# Antibody Fv designs against a helix-turn-helix transcriptional regulator

The target is a helix-turn-helix transcriptional regulator from Corynebacterium diphtheriae.

Target sequence, whose residues carry no prefix: MEKGETTLAKITKNAPTVARALELKPQQSFEELLRTTGLSQGQLKFALDKLQAVGLVVREGGWGVHGTTYHWSAQT

Starting Fv, numbered sequentially along its heavy (H:) and light (L:) chains: VH: QVQLKESGPGLVAPSQSLSITCTVSGFSLTSYNVNWVRQPPGKGLEWLGMINSAGYEFYNSALKSRLSISKDNSKSQVFLKMNSLHTDDTARYYCARASDKGLDYWGQGTTLTVSS VL: DIQMTQSPASLSASVGETVTITCRASGNIYGKLAWYQQKQGKSPQLLVYYADNLADGVPSRFSGSGSGTQYSLKINSLQPEDFGSYYCQHEYLPPHTFGGGTKLEIK

In silico complex, binder last:
Amino acid sequence: MEKGETTLAKITKNAPTVARALELKPQQSFEELLRTTGLSQGQLKFALDKLQAVGLVVREGGWGVHGTTYHWSAQT
Amino acid sequence: QVQLKESGPGLVAPSQSLSITCTVSGFSLTSYNVNWVRQPPGKGLEWLGMINSAGYEFYNSALKSRLSISKDNSKSQVFLKMNSLHTDDTARYYCARASDKGLDYWGQGTTLTVSS
Amino acid sequence: DIQMTQSPASLSASVGETVTITCRASGNIYGKLAWYQQKQGKSPQLLVYYADNLADGVPSRFSGSGSGTQYSLKINSLQPEDFGSYYCQHEYLPPHTFGGGTKLEIK
């Protein structure tokens, strides 16, 4: 599946919102994504889980302060 | 049963501040976003802002310097404050729950009149 | 910010006719578009979410369509209870702006 704007919506309805937030500010924590996307915790978790499952988003362990961050796989 | 109800002052003088409380039942504020929408008499709907389930606030860009949204999860209340009121702020003010299905439940609204 | 341009601003039609209301977004909203009906003196009610999904209890004579920046609400076989105002709203990145509305009058 191409990682285009149209194909993102087919993964989950909130994937384009997450993708745009990460495009504007690469590498965000879950908390930062709540602040940039406006999604509820459940909506954001579901979208990130789906994006991770198809390999478009990478979840990375904490940065000295025990935080997990997310970014597009092409950004690593 | 999902319900939302707005409560506000009704009549306020220009330059004063508005406080409206949205009391919700039938859902948790830690699970859903709540939006504020107003409608001037005879006019359309205007999105004012929202507070997401985690407590982050988002505002209408034109009004954001005058708006403040907050909530108390334990009291099931969401608060809208607006400073420096003008007569143009006369409107019906709604709170609404946001879900994956849009703004699926709305309060009845409360009317604010801003008049000298 | 994404702006929503809704047309027409007002519309008159007879019972039994089919009407279409359109909404244009100033940028791609990826189908994150809802339609609301507001009857005079009442709160808005959700009709359509994600461009083409009917909300619970909405009659099948209503349908939504569109993608990208162009969206439409179609009402087949208008009924007297369909008069009122209609609004689109996007729910992509905030702010979640509304269209200017369409007042539907039944002749």

All structures and binding effects here are computed predictions, not measurements.

## H:Y56D + H:F58L

This design ranks far worse than the starting Fv. In CDR-H2, H:Y56 hydrogen-bonds to E31 and lies against L34 and R35, while H:F58 covers R35 and G38. The variant has no reliable pose. Lost aromatic surface or a carboxylate near E31 could be responsible, but the substitutions cannot be separated.

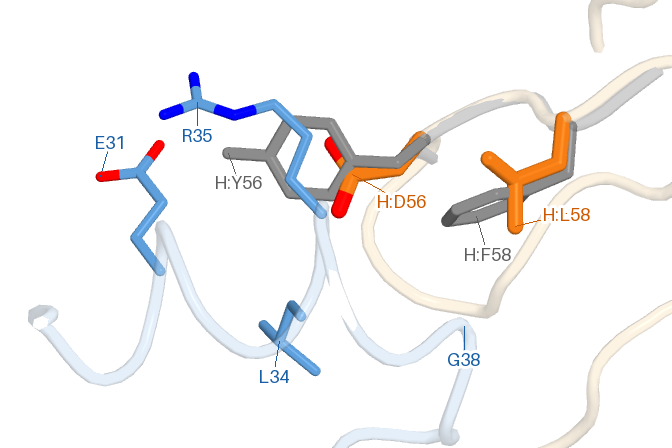
H:Y56D + H:F58L overlaid on the earlier pose, with old side chains gray, new ones orange and target residues E31, L34, R35 and G38 blue. Only one of the repeated predictions is pictured each time, with dashes for its possible hydrogen bonds; the text counts only contacts that most of the models share.

## H:N52Y + L:Y30F

With this pair, the modelled interaction gets much weaker. H:N52 hydrogen-bonds to the backbone of L34 and L39, a job that suits a compact amide. L:Y30 hydrogen-bonds to E5, which phenylalanine's side chain cannot do. No dependable pose emerges, and either change may contribute.

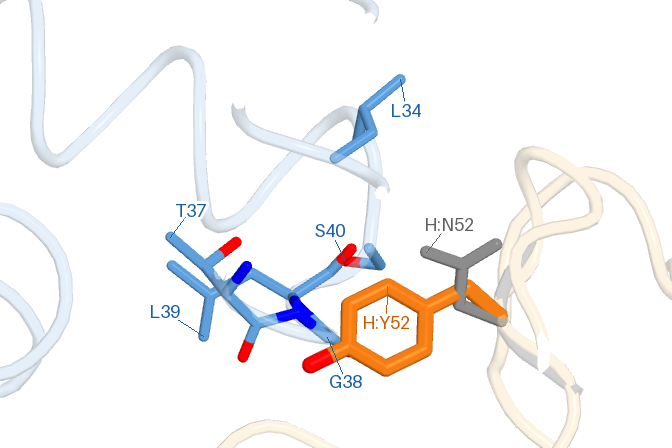
H:N52Y on the earlier pose, beside L34, T37, G38, L39 and S40.

## H:S53D

H:S53D ranks far below the incumbent. The CDR-H2 serine rests on S40 and hydrogen-bonds to Q41, including its backbone. Aspartate adds charge and gives up a hydroxyl donor, but the placement is too uncertain to show what matters.

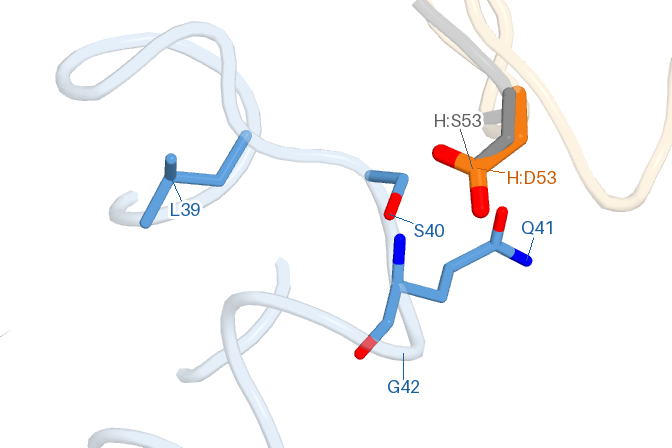
H:S53D superimposed on the earlier pose, with L39 through G42.

## H:S31N + H:D100Y

The design ranks much worse and has no trustworthy pose. H:S31 only grazes S40, whereas H:D100 in CDR-H3 forms a salt bridge with K13 and a hydrogen bond to Q43. Losing that charge is a plausible cause, though neither substitution is tested alone.

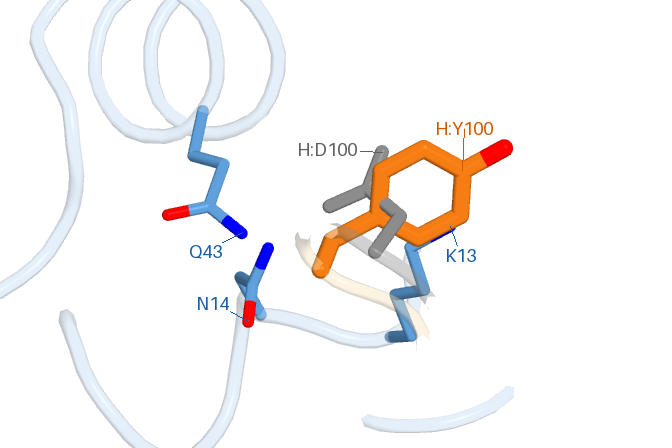
H:D100Y placed on the earlier pose, near K13, N14 and Q43.

## H:S31D + H:S53D

The modelled interaction gets stronger, and this design becomes the incumbent. H:D53 sits against S40 and Q41, keeping the bond to the Q41 backbone, and L:P94 gains contact with T37. Since H:S53D alone fares badly, H:D31 makes the difference in this background. It has no lasting target contact, however, so the contacts do not explain the rescue.

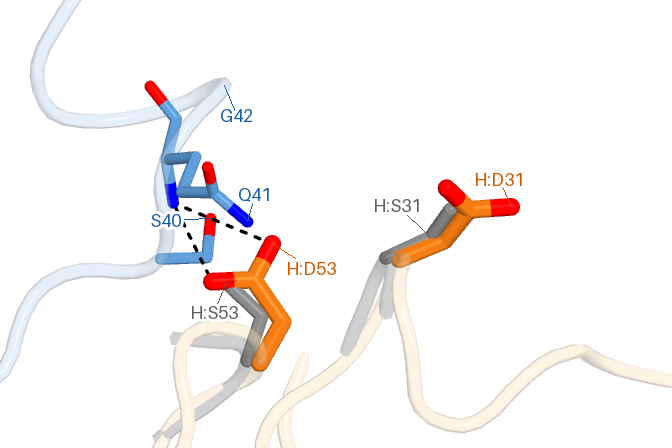
H:S53D + H:S31D, with S40, Q41 and G42.

## H:D53N

This substitution ranks far worse. Asparagine is nearly the shape of the aspartate that meets S40 and Q41, yet no reliable pose remains. Perhaps the carboxylate accepts the backbone hydrogen bond better, although the starting serine shows that charge is not always required.

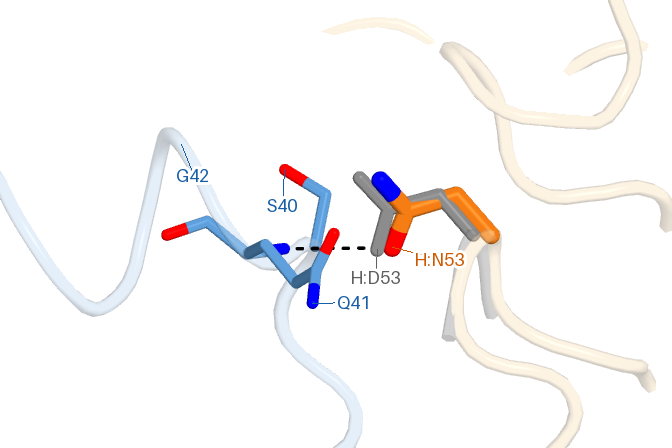
H:D53N alongside S40, Q41 and G42.

## L:H96R

The modelled interaction weakens sharply with L:H96R. This CDR-L3 histidine makes no persistent target contact, so lost contacts cannot explain it. The variant's pose is uncertain, and a long cation may simply fit poorly here.

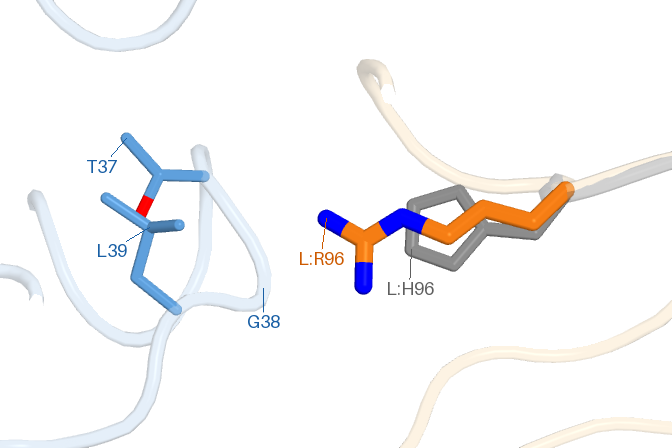
L:H96R overlaid on the earlier pose, near T37, G38 and L39.

## H:S99N + L:L93H

Together these rank far worse, without a dependable pose. H:S99 only brushes Q43, but L:L93 nestles against T17, R20 and T37. A polar ring may suit that patch less than leucine does, though H:S99N could share the blame.

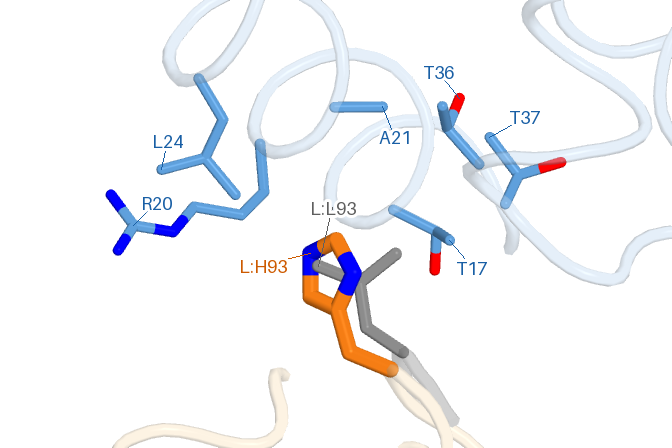
L:L93H on the earlier pose, among T17, R20, A21, L24, T36 and T37.

## L:Y50R

Here the modelled interaction is much weaker. The CDR-L2 tyrosine lies against K13, and arginine would put a positive charge beside that lysine. Repulsion is a reasonable guess, with no reliable pose to confirm it.

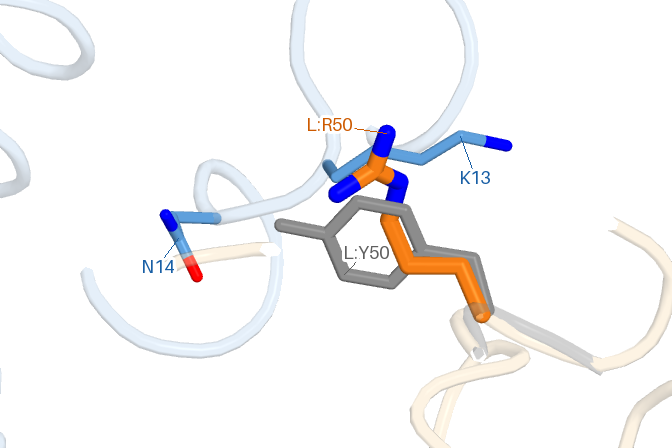
L:Y50R superimposed on the earlier pose, with K13 and N14.

## L:L93Q

L:L93Q ranks well below the incumbent, a large loss. Where leucine meets T17, R20 and T37, glutamine only skims R20. The pose shifts, and L:P94 leaves T37. This suggests that nonpolar packing here helps seat CDR-L3.

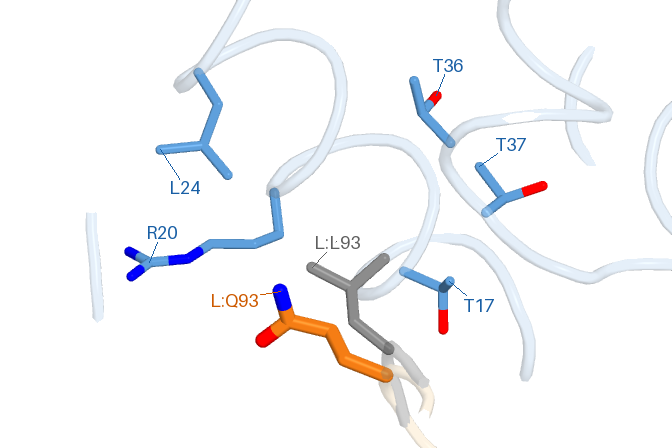
L:L93Q with T17, R20, L24, T36 and T37.

## L:K32N

The design ranks better and takes over as incumbent. The CDR-L1 lysine hydrogen-bonds to N14, while asparagine only lightly touches K13, N14 and T17. Meanwhile H:D100 regains its salt bridge with K13 and adds a backbone hydrogen bond to it. Removing a positive charge near K13 probably outweighs the lost bond.

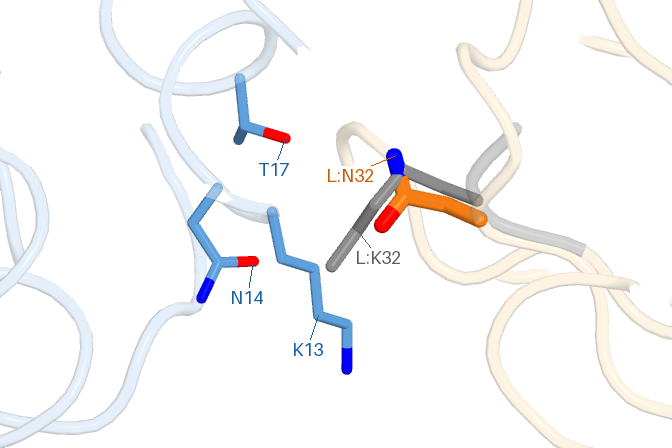
L:K32N beside K13, N14 and T17.

## L:E91D

With L:E91D the modelled interaction gets stronger, and the substitution is carried forward. The CDR-L3 glutamate has no stable target contact, but the shorter aspartate forms a salt bridge with K13, which also gains a hydrogen bond from L:N32. H:D100 trades its own salt bridge and backbone bond for packing against K13 and a hydrogen bond to N14. The shorter reach apparently positions the carboxylate better.

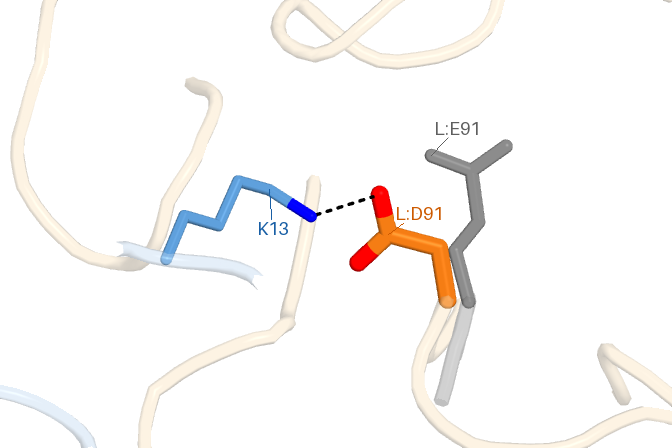
L:E91D and target residue K13.

## H:N52D + H:A54S

This pair ranks far worse and leaves the pose unresolved. Unlike H:N52, aspartate has no side-chain donor to offer backbone carbonyls at L34 and L39. Serine also adds polarity where H:A54 rests on Q41. Either could account for the drop.

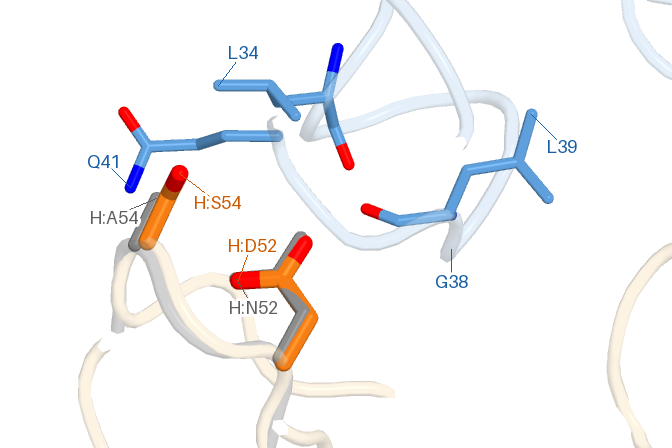
H:N52D + H:A54S on the earlier pose, with L34, G38, L39 and Q41.

## L:Y92L

The ranking is essentially unchanged, so the incumbent stays. Leucine keeps the tyrosine's contacts with P16 and T17 but not R20. L:L93 picks up A21, while H:D100 stops packing against Q43. Nonpolar bulk seems sufficient here.

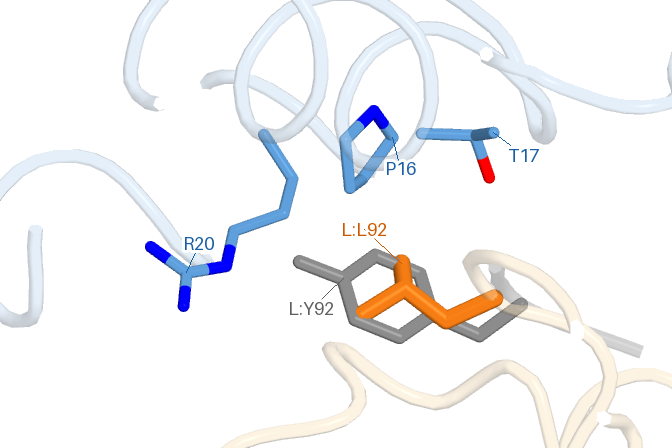
L:Y92L against P16, T17 and R20.

## L:D91N

The modelled interaction gets weaker. Asparagine loses the salt bridge to K13 and makes no lasting contact in its place. The hydrogen bonds from L:N32 to K13 and from L:Y50 to the A9 backbone also disappear. With size nearly constant, charge is the likely difference.

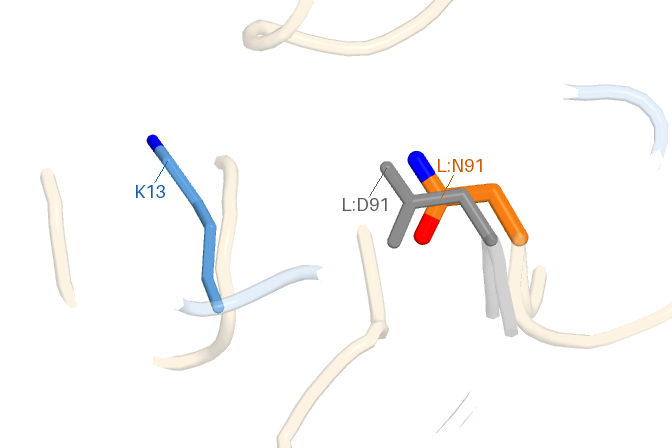
L:D91N and target residue K13.

## L:Y30L

This design ranks worse. Leucine still lies against E5 and P16 but cannot make the tyrosine's hydrogen bond to E5. L:Y50 also exchanges its bond to the A9 backbone for simple packing. The hydroxyl at L:Y30 probably matters, though the ring is lost too.

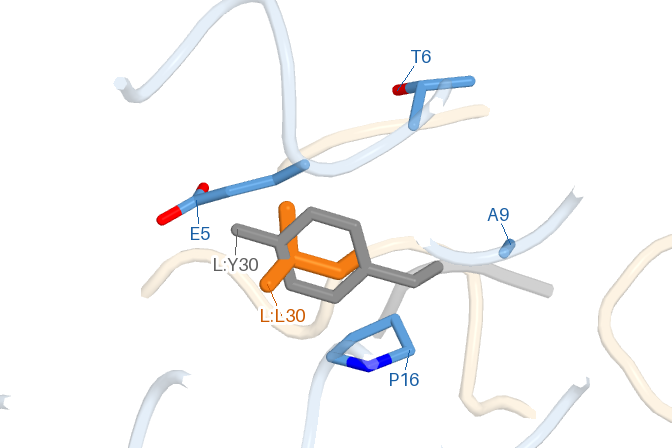
L:Y30L with E5, T6, A9 and P16.

## L:N32L

L:N32L ranks about level with the incumbent, which is retained. Leucine leans on K13 instead of hydrogen-bonding to it. H:D100 returns to its salt bridge and backbone bond with K13, giving up its packing there and its bond to N14, and L:Y50 loses its A9 bond. Both neutral residues work, supporting the idea that lysine's charge is the liability.

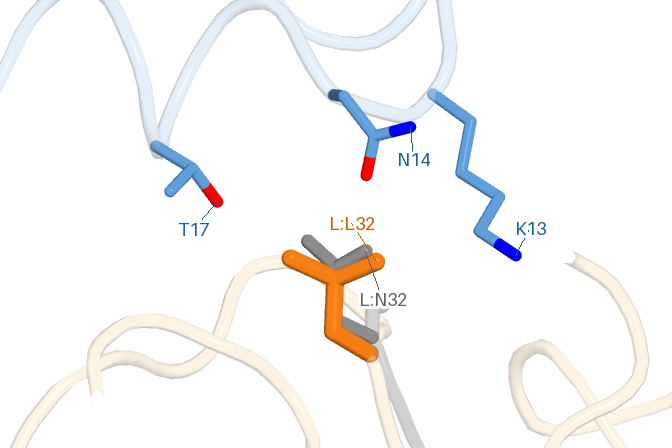
L:N32L beside K13, N14 and T17.

## What the target wants from a binder

The best design carries H:S31D + H:S53D + L:K32N + L:E91D and ranks far better than the start, with a confidently predicted interface.

Its sequence: VH: QVQLKESGPGLVAPSQSLSITCTVSGFSLTDYNVNWVRQPPGKGLEWLGMINDAGYEFYNSALKSRLSISKDNSKSQVFLKMNSLHTDDTARYYCARASDKGLDYWGQGTTLTVSS VL: DIQMTQSPASLSASVGETVTITCRASGNIYGNLAWYQQKQGKSPQLLVYYADNLADGVPSRFSGSGSGTQYSLKINSLQPEDFGSYYCQHDYLPPHTFGGGTKLEIK

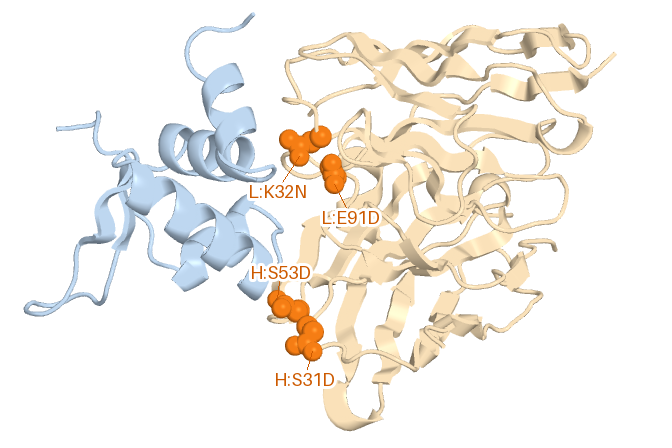
The final complex, with the target pale blue, the binder pale orange and side chains that differ from the start as orange spheres.

Around K13, the predictions favor a short carboxylate at L:D91, a neutral residue at L:32 and tyrosine at L:50, with H:D100 reaching N14 and Q43. They disfavor positive charge near this lysine.

Along the helix bearing P16, T17 and R20, they favor nonpolar packing: leucine at L:93, which also meets T37, and tyrosine or leucine at L:92. L:Y30 fares better than leucine, probably by bonding to E5.

From L34 to Q41, the modelled interface rests on backbone hydrogen bonds from H:N33, H:N52 and H:D53, with packing from H:M50, H:A54, H:Y56 and H:F58. The predictions favor keeping the amide at H:52 and both aromatics, though these are changed only in paired substitutions, and they favor H:D53 only alongside H:D31. They argue against asparagine at H:53, polar replacements for L:L93 and arginine at L:96, even though L:H96 makes no persistent target contact.